The target was a DUF7793 domain-containing protein from a Sphingobacteriaceae bacterium.

Target sequence: MTQNNITETRTASIHIDKNDIVIITMKNCGKVDEYDVLDFNLVLRHLTGGKPVLKLFDGRANWSMDRKAKERAKLENSAHHTLARAVVVSNFIKAALFKYLHELGKKGFPQEFFTDKDEAYKWLLSLKEKPKG

Starting minibinder sequence: METRKERKERREREAREVRERVKKARKHRKNGDIEEAKRIFLKAYDDIDDSEEALQILAKYAIEVLEEEQQ

The predicted pose of the binder on its target:
């Protein structure tokens, strides 16, 4: 995995860093449709080779998903190989919404919410260095 | 193409619908129908297009539920 090769889609900048953490930064793109989700996940599959990865999702920008995008994202979340995901949000009220949605979606991976990107990254690094014997 | 007035009216409708759905979900939880309350919540979220007010109403309900689960 090469560092500093940033792939741009209409909705996000995506790359894998030196610690094999996938960094996803949402753009101020307005409404995300189902084709944007497909493009996004095609890039992820290309970058990761389909292997389980740690993800940092910076979702603080101004964006939303329409119904078909939400449906596609649910399918991709359940099918993708995610070891853990740190989600950076603009406020804790929205964090609660997404926390409860994650619980109801029968998640198969740890997910945590942060308002500080550096804290999110540190949390992911702590997981990469596990297990402690 | 949706006009500015039509967008405002749609967003207001989304907020009203979410308020009604949250009321129903809360009633179902009070009556022990936990799975129905979860189904209503998921459907409400899926039906919101871009109403920030609707999302906040649903998020505050999520806080209410999460706090109850910790008791």
């Amino acid at each position: 995995m090469t560092q500093n090769n940033i792939t741009e889609t209409r909705t996000a900048s995506i790359h894998i860093d030196k610690n094999d953490i996938v960094i996803i930064t949402m753009k101020n793109c307005g409404k995300v449709d189902e084709y944007d989700v497909l493009d996004f996940n095609l890039v992820l599959r290309h970058l990761t080779g389909g292997k389980p990865v740690l993800k940092l999702f910076d979702g603080r920008a101004n964006w939303s998903m329409d119904r078909k995008a939400k449906e596609r994202a649910k399918l991709e979340n359940s099918a993708h190989h995610t070891l853990a995901r740190a989600v950076v949000v603009s406020n804790f009220i929205k964090a609660a919404l997404f926390k409860y949605l994650h619980e109801l979606g029968k998640k198969g991976f740890p997910q945590e919410f942060f308002t500080d990107k550096d804290e999110a990254y540190k949390w992911l690094l702590s997981l990469k260095e596990k297990p402690k014997g | 193409m949706e006009t500015r007035k039509e967008r405002k009216e749609r967003r207001e409708r989304e907020a009203r619908e979410v308020r009604e759905r949250v009321k129903k979900a809360r009633k179902h939880r009070k009556n022990g129908d936990i799975e129905e309350a979860k189904r209503i919540f998921l459907k409400a979220y899926d039906d919101i297009d871009d109403s920030e007010e609707a999302l906040q109403i649903l998020a505050k309900y999520a806080i209410e539920v999460l706090e109850e689960e910790q008791q």

All structures and all effects on binding described here were computed, and none was measured.

The first trial introduced L55M+V65Q into the starting design, which served as the reference until a variant improved on it. The result was neither a better nor a poorer predicted binder. In the binder's third helix, M55 lay more fully against target L97 than the leucine had, Q65 kept the valine's contact with target Y100, and Y61 also reached that ring. However, binder Y45 and L58 lost touch with target L97, and binder D47 lost its salt bridge to target R67. These changes may have offset one another, and neither mutation was kept.

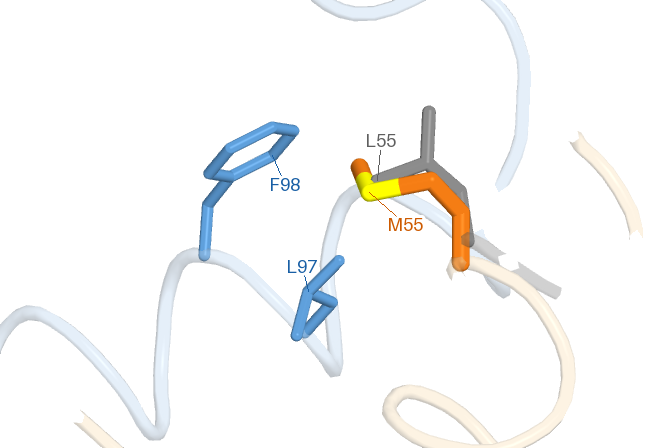
Binder mutation L55M beside target L97 and F98, with the old side chain in gray, the new one in orange and target residues in blue. Each close-up shows one of several predicted models, with close polar atoms joined by dashes; the description keeps to bonds found in a majority of the models.

In the second trial, D46L+I48E+L66K gave a better predicted binder. Position 46, in the second helix, exchanged a salt bridge to target K74 for light contact with target R67, K70 and K74, while E48, in the following loop, retained the backbone hydrogen bond to target K70. In the third helix, L66 had rested against target A96, K99 and Y100, whereas K66 formed a salt bridge with target E103, which no longer had binder E69 as a close neighbor of the same charge. Loop residues D49 and D50 also gained contacts along target S64 to R67. Better charge matching plausibly contributed, although no single mutation could be credited. This variant became the reference.

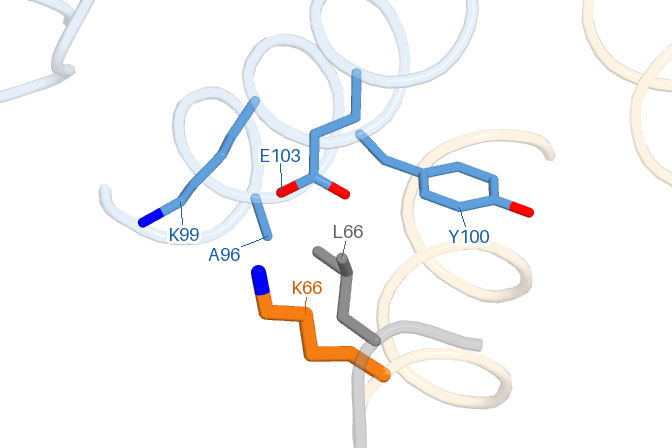
Binder mutation L66K with target A96, K99, Y100 and E103.

D50L+A62W, the third trial, was a much poorer predicted binder. The binder's loop residue D50 had touched target S64, hydrogen-bonded to the M65 backbone and paired with K70, and leucine made no lasting contact in its place. Binder A62 had sat against target Y100, but the model docked the variant differently, with W62 against target L38, D39 and L42. Loss of a polar anchor, too much bulk beside Y100, or both could have displaced the binder. The reference was retained.

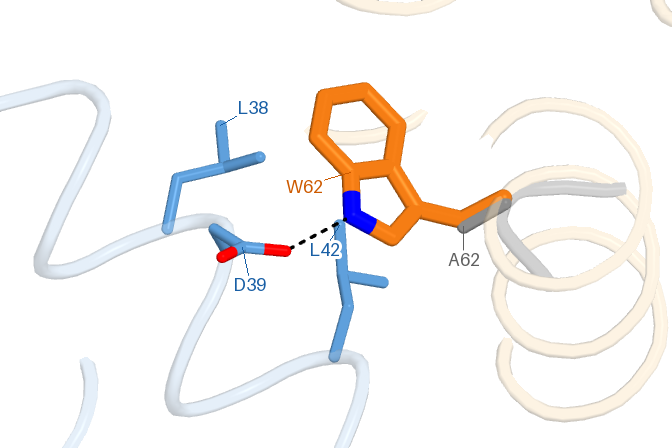
Binder mutation A62W with target L38, D39 and L42, the old binder overlaid on the new pose.

The fourth trial, L42V+K43E, yielded a better predicted binder. Both positions lay in the second helix. Binder K43 had made no persistent contact in the reference, whereas E43 formed a salt bridge with target R67. Binder D47 regained its own bridge to that arginine, and L46 settled against target R67 and K70, although the loop gave up some backbone hydrogen bonds. V42 only grazed target L104, much as the leucine had grazed L101 and L104. Placing an acid beside R67 seemed the likelier cause, but it was not tested alone. Both mutations were carried into the new reference.

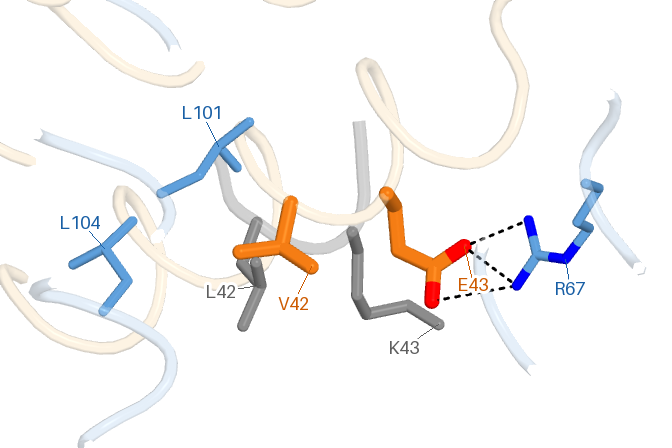
Binder mutations L42V+K43E with target R67, L101 and L104.

A poorer predicted binder came from the fifth trial, D49N+E52D+L58F. Removing the charge at binder position 49 broke its salt bridge to target K31, which binder D50 took over. D52 kept its charge but, being shorter than glutamate, apparently could not hold target K94. F58 made fuller contact with target L97, yet binder L55 lost that contact and binder E48 lost both its links to target K70. The added hydrophobic bulk did not appear to make up for these losses, and the variant was set aside.

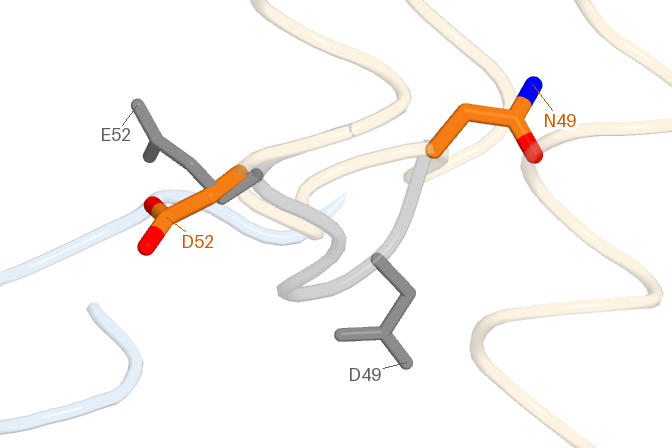
Binder mutations D49N+E52D, with the old binder overlaid on the new pose and no target residue near enough to be drawn.

The sixth trial tested F41M+E43Q+A59V, which proved a far poorer predicted binder. The model could not place it reliably, so only the former contacts offered clues. Binder F41 had spanned target L97, Y100, L101 and L104, a hydrophobic patch that a flexible methionine might fill less well. Glutamine removed the charge that paired with target R67, and valine added branching where binder A59 lay against target I93 and L97. Any of these could have been responsible, and none was kept.

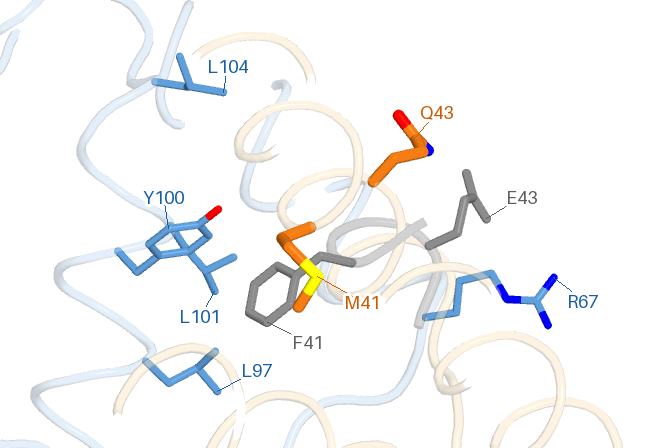
Binder mutations F41M+E43Q with target R67, L97, Y100, L101 and L104.

Y45R+E48Y, in the seventh trial, was also a much poorer predicted binder, with no dependable docking arrangement. In the reference, binder Y45 lay against target K70, F98 and L101, and E48 formed a salt bridge with K70. The mutations replaced a ring on a largely hydrophobic surface with a positive charge and removed an acid beside the lysine. Both probably suited this site badly, and the reference stood.

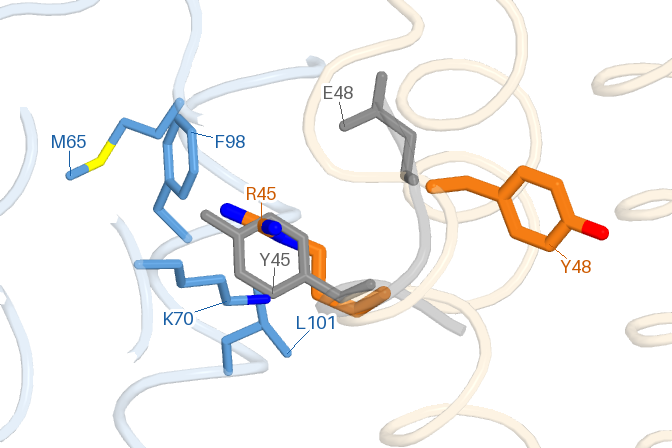
Binder mutations Y45R+E48Y with target M65, K70, F98 and L101.

With K38R+L46K+D49K, the eighth trial produced a poorer predicted binder. Binder R38 touched target L104 as the lysine had. K46, however, brought a positive charge near target R67 and K74, where leucine had offered a neutral surface. K49 lost the salt bridge to target K31 and only brushed target S64 and M65. Repulsion from this basic part of the target was a reasonable explanation, and the mutations were discarded.

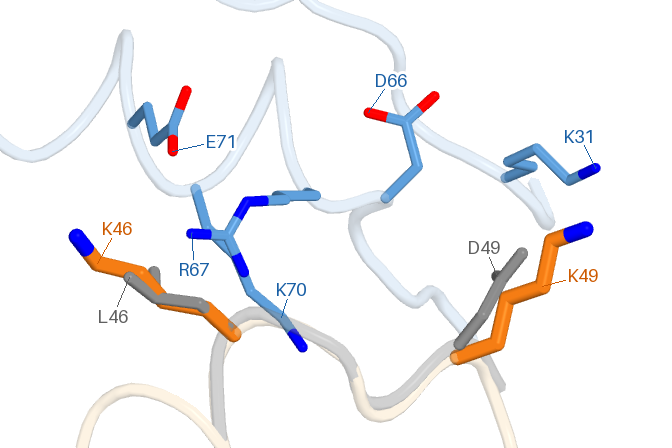
Binder mutations L46K+D49K with target K31, D66, R67, K70 and E71.

In the ninth trial, Y45F+E52L made the design a poorer predicted binder. Binder F45 preserved the tyrosine's contacts with target K70, F98 and L101, including the backbone hydrogen bond, which needed no hydroxyl. L52 lost the salt bridge to target K94 and found no replacement. The contacts therefore pointed to position 52, although a cost of removing the hydroxyl could not be excluded. The reference was unchanged.

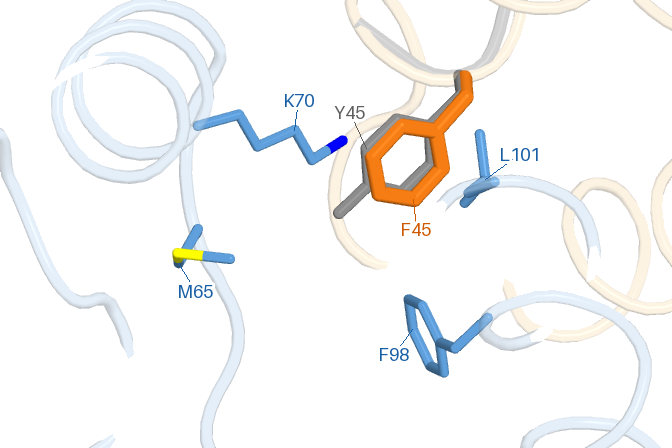
Binder mutation Y45F with target M65, K70, F98 and L101.

The tenth trial combined F41M+Y45Q+D50N and gave a far poorer predicted binder, for which the modelled placement was unreliable. Both binder rings that had covered the target surface from L97 to L104 were removed, along with the charge on the loop residue beside target S64. The aromatic losses probably mattered most, in keeping with the earlier variants that lacked either ring. None of the mutations was adopted.

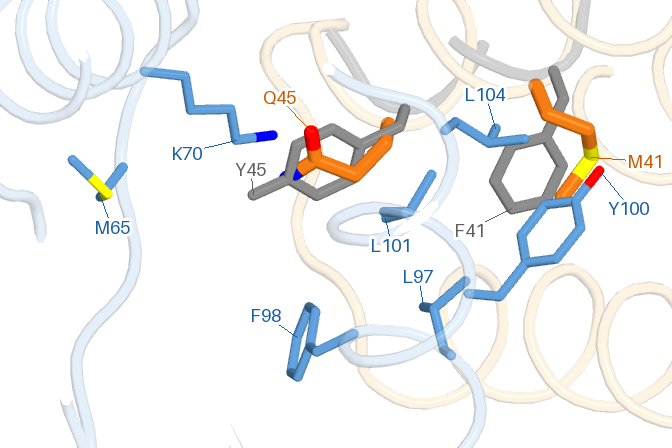
Binder mutations F41M+Y45Q with target M65, K70, L97, F98, Y100, L101 and L104.

D50N+E52T, the eleventh trial, was a poorer predicted binder. Binder N50 stayed against target S64, but the short, neutral T52 no longer engaged target K94. That broken salt bridge was the evident change, though removing two acids may also have weakened attraction to the basic surface more generally. The pair was dropped.

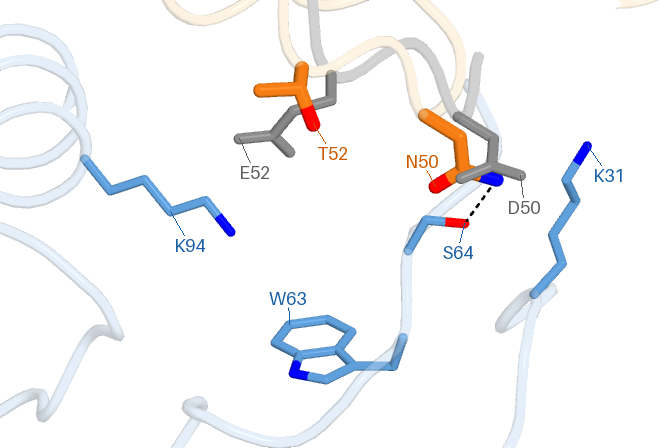
Binder mutations D50N+E52T with target K31, W63, S64 and K94.

From the twelfth trial, E17K+A59G, emerged a better predicted binder. Position 17, in the first helix, had no sustained target contact before or after. Binder G59 only skimmed target I93, A96 and L97, where alanine had pressed against I93 and L97, but its neighbors Q56 and K60 now reached I93, and binder D50 gained a hydrogen bond to target S64. Glycine usually destabilizes a helix, yet here removing the methyl group may have let the third helix seat more closely. An indirect effect of K17 remained possible, and both mutations entered the reference.

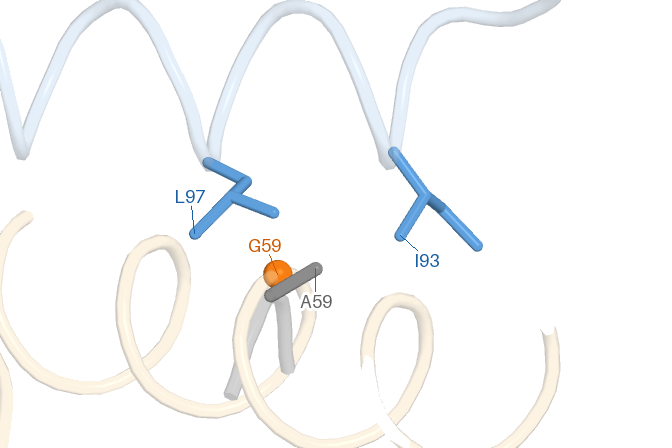
Binder mutation A59G with target I93 and L97.

The thirteenth trial, E43S+E52D+K66M, resulted in a much poorer predicted binder. Binder S43 lost the salt bridge to target R67, and L46 also slipped from that arginine. D52 made only glancing contact with target N62 and K94, while M66 traded the bridge to target E103 for contact with target A96 and Y100. Losing ion pairs across the interface at once plausibly accounted for the large decline, and the reference was kept.

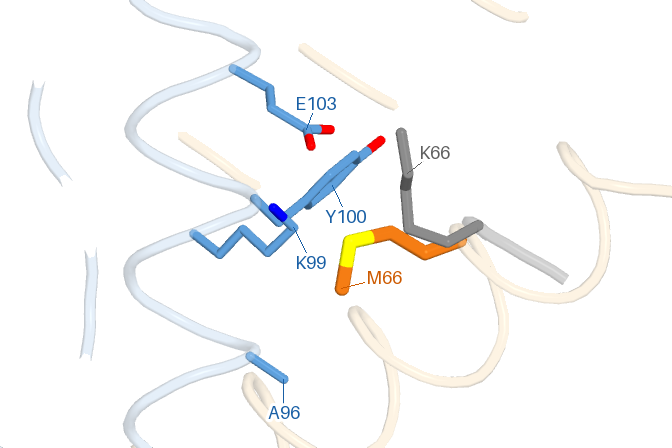
Binder mutation K66M with target A96, K99, Y100 and E103.

L46Y+I63V gave a poorer predicted binder in the fourteenth trial. Binder Y46 lay against target K70 and K74 instead of R67 and K70, and V63 shifted from target A96 to F92. The salt bridges from binder E43 to target R67 and from binder D49 to target K31 disappeared, as did the fit of binder D50 against target S64. The larger ring may have disturbed this polar network, and neither mutation was retained.

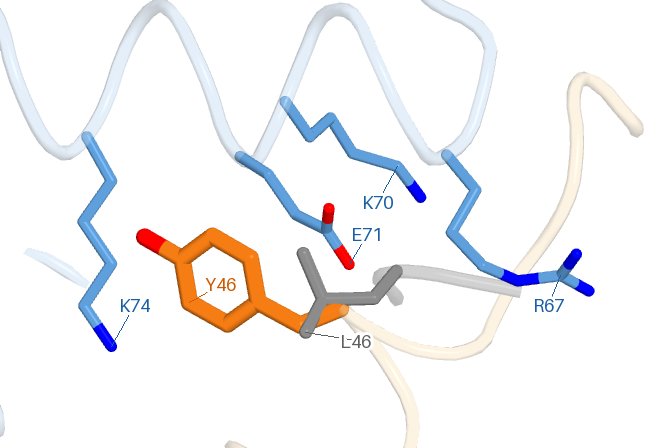
Binder mutation L46Y with target R67, K70, E71 and K74.

The fifteenth trial, E52M+Q56V, left predicted binding essentially unchanged. Binder M52 could not form a salt bridge but still lay along target K94, and V56 maintained the contact with target I93. A long, flexible side chain may thus have stood in for the charge at position 52, unless valine compensated for a loss there. The reference was not replaced.

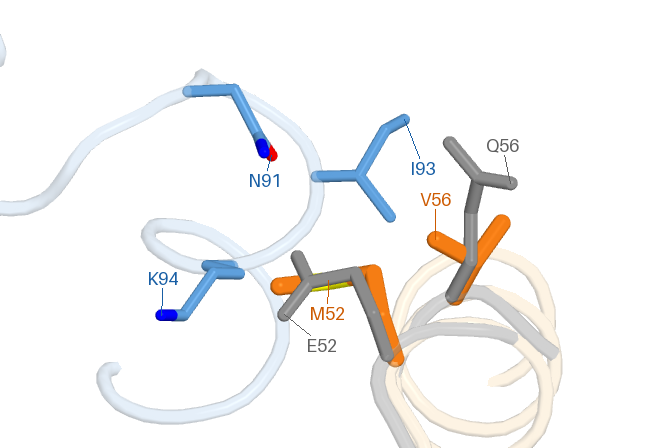
Binder mutations E52M+Q56V with target N91, I93 and K94.

In the sixteenth trial, L46W+K66Y was a poorer predicted binder. Binder Y66 touched target K99, Y100 and E103 and hydrogen-bonded to E103 and the Y100 backbone, but gave up the salt bridge. W46 moved toward target K74, as tyrosine had, and the same contacts of binder E43, D49 and D50 were lost, while binder E14 and D47 made new links to target R67. This recurrence suggested that large rings at position 46 disrupted the surrounding interface. The variant was not taken forward.

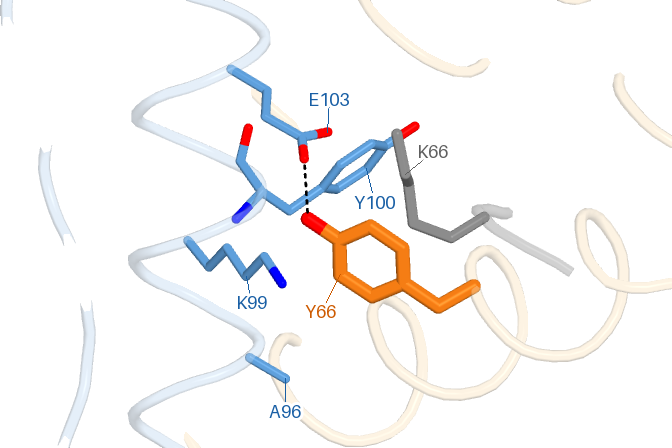
Binder mutation K66Y with target A96, K99, Y100 and E103.

E52Q+L58Q, the seventeenth trial, led to a poorer predicted binder. Binder Q52 reduced the salt bridge with target K94 to a hydrogen bond, and Q58 set a polar group against hydrophobic target L97. Binder F41 also lost contact with target L104, and binder D50 lost its hydrogen bond to target S64. Since methionine had been tolerated at position 52, the missing charge was probably not the whole explanation. The reference again stood.

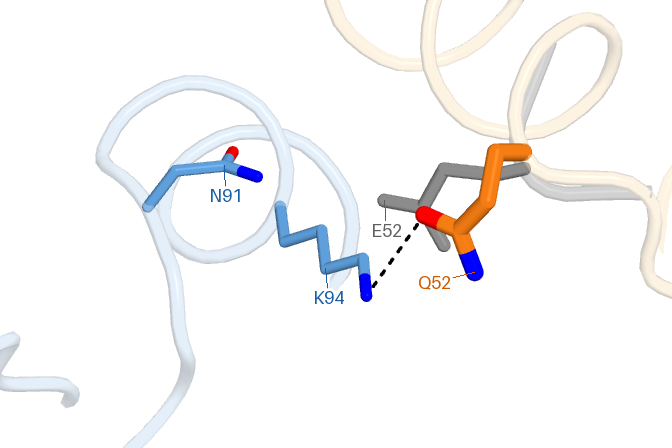
Binder mutation E52Q with target N91 and K94.

The best design overall was therefore that of the twelfth trial, carrying E17K+L42V+K43E+D46L+I48E+A59G+L66K. It was a far better predicted binder than the starting design, and its interface was modelled with confidence.

Final minibinder sequence: METRKERKERREREARKVRERVKKARKHRKNGDIEEAKRIFVEAYLDEDDSEEALQILGKYAIEVKEEEQQ

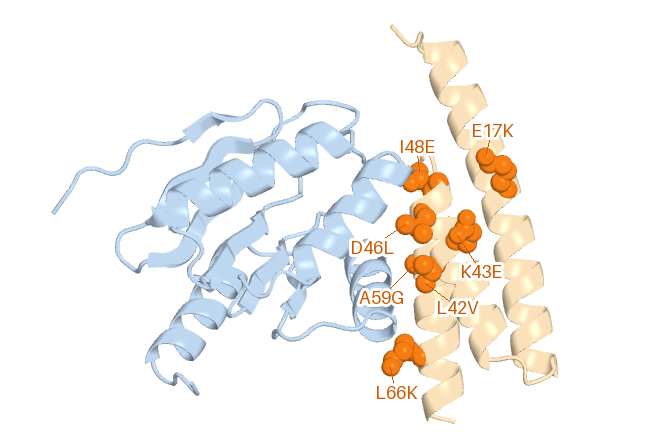
The whole final complex, with the target in pale blue, the binder in pale orange and side chains that differ from the start as orange spheres.

Although mutations were always tested in combination, the predictions consistently favored a hydrophobic center bordered by matched charges. At the center, they favored aromatic rings at binder positions 41 and 45 over target L97, F98, Y100, L101 and L104, and small residues at 59 and 62, where the third helix passed target I93, L97 and Y100. At the border, they favored acids at binder positions 43 and 47 for target R67, at 48 for K70 and at 49 for K31, with aspartate at 50 beside S64. Binder position 52 did best with a side chain long enough to reach target K94, either glutamate or possibly methionine, position 66 with lysine opposite target E103, and position 46 with leucine against target R67 and K70. The predictions disfavored removing the central rings, placing positive charges at 45, 46 or 49, shortening the side chain at 52, and adding bulk at 46, 59 or 62.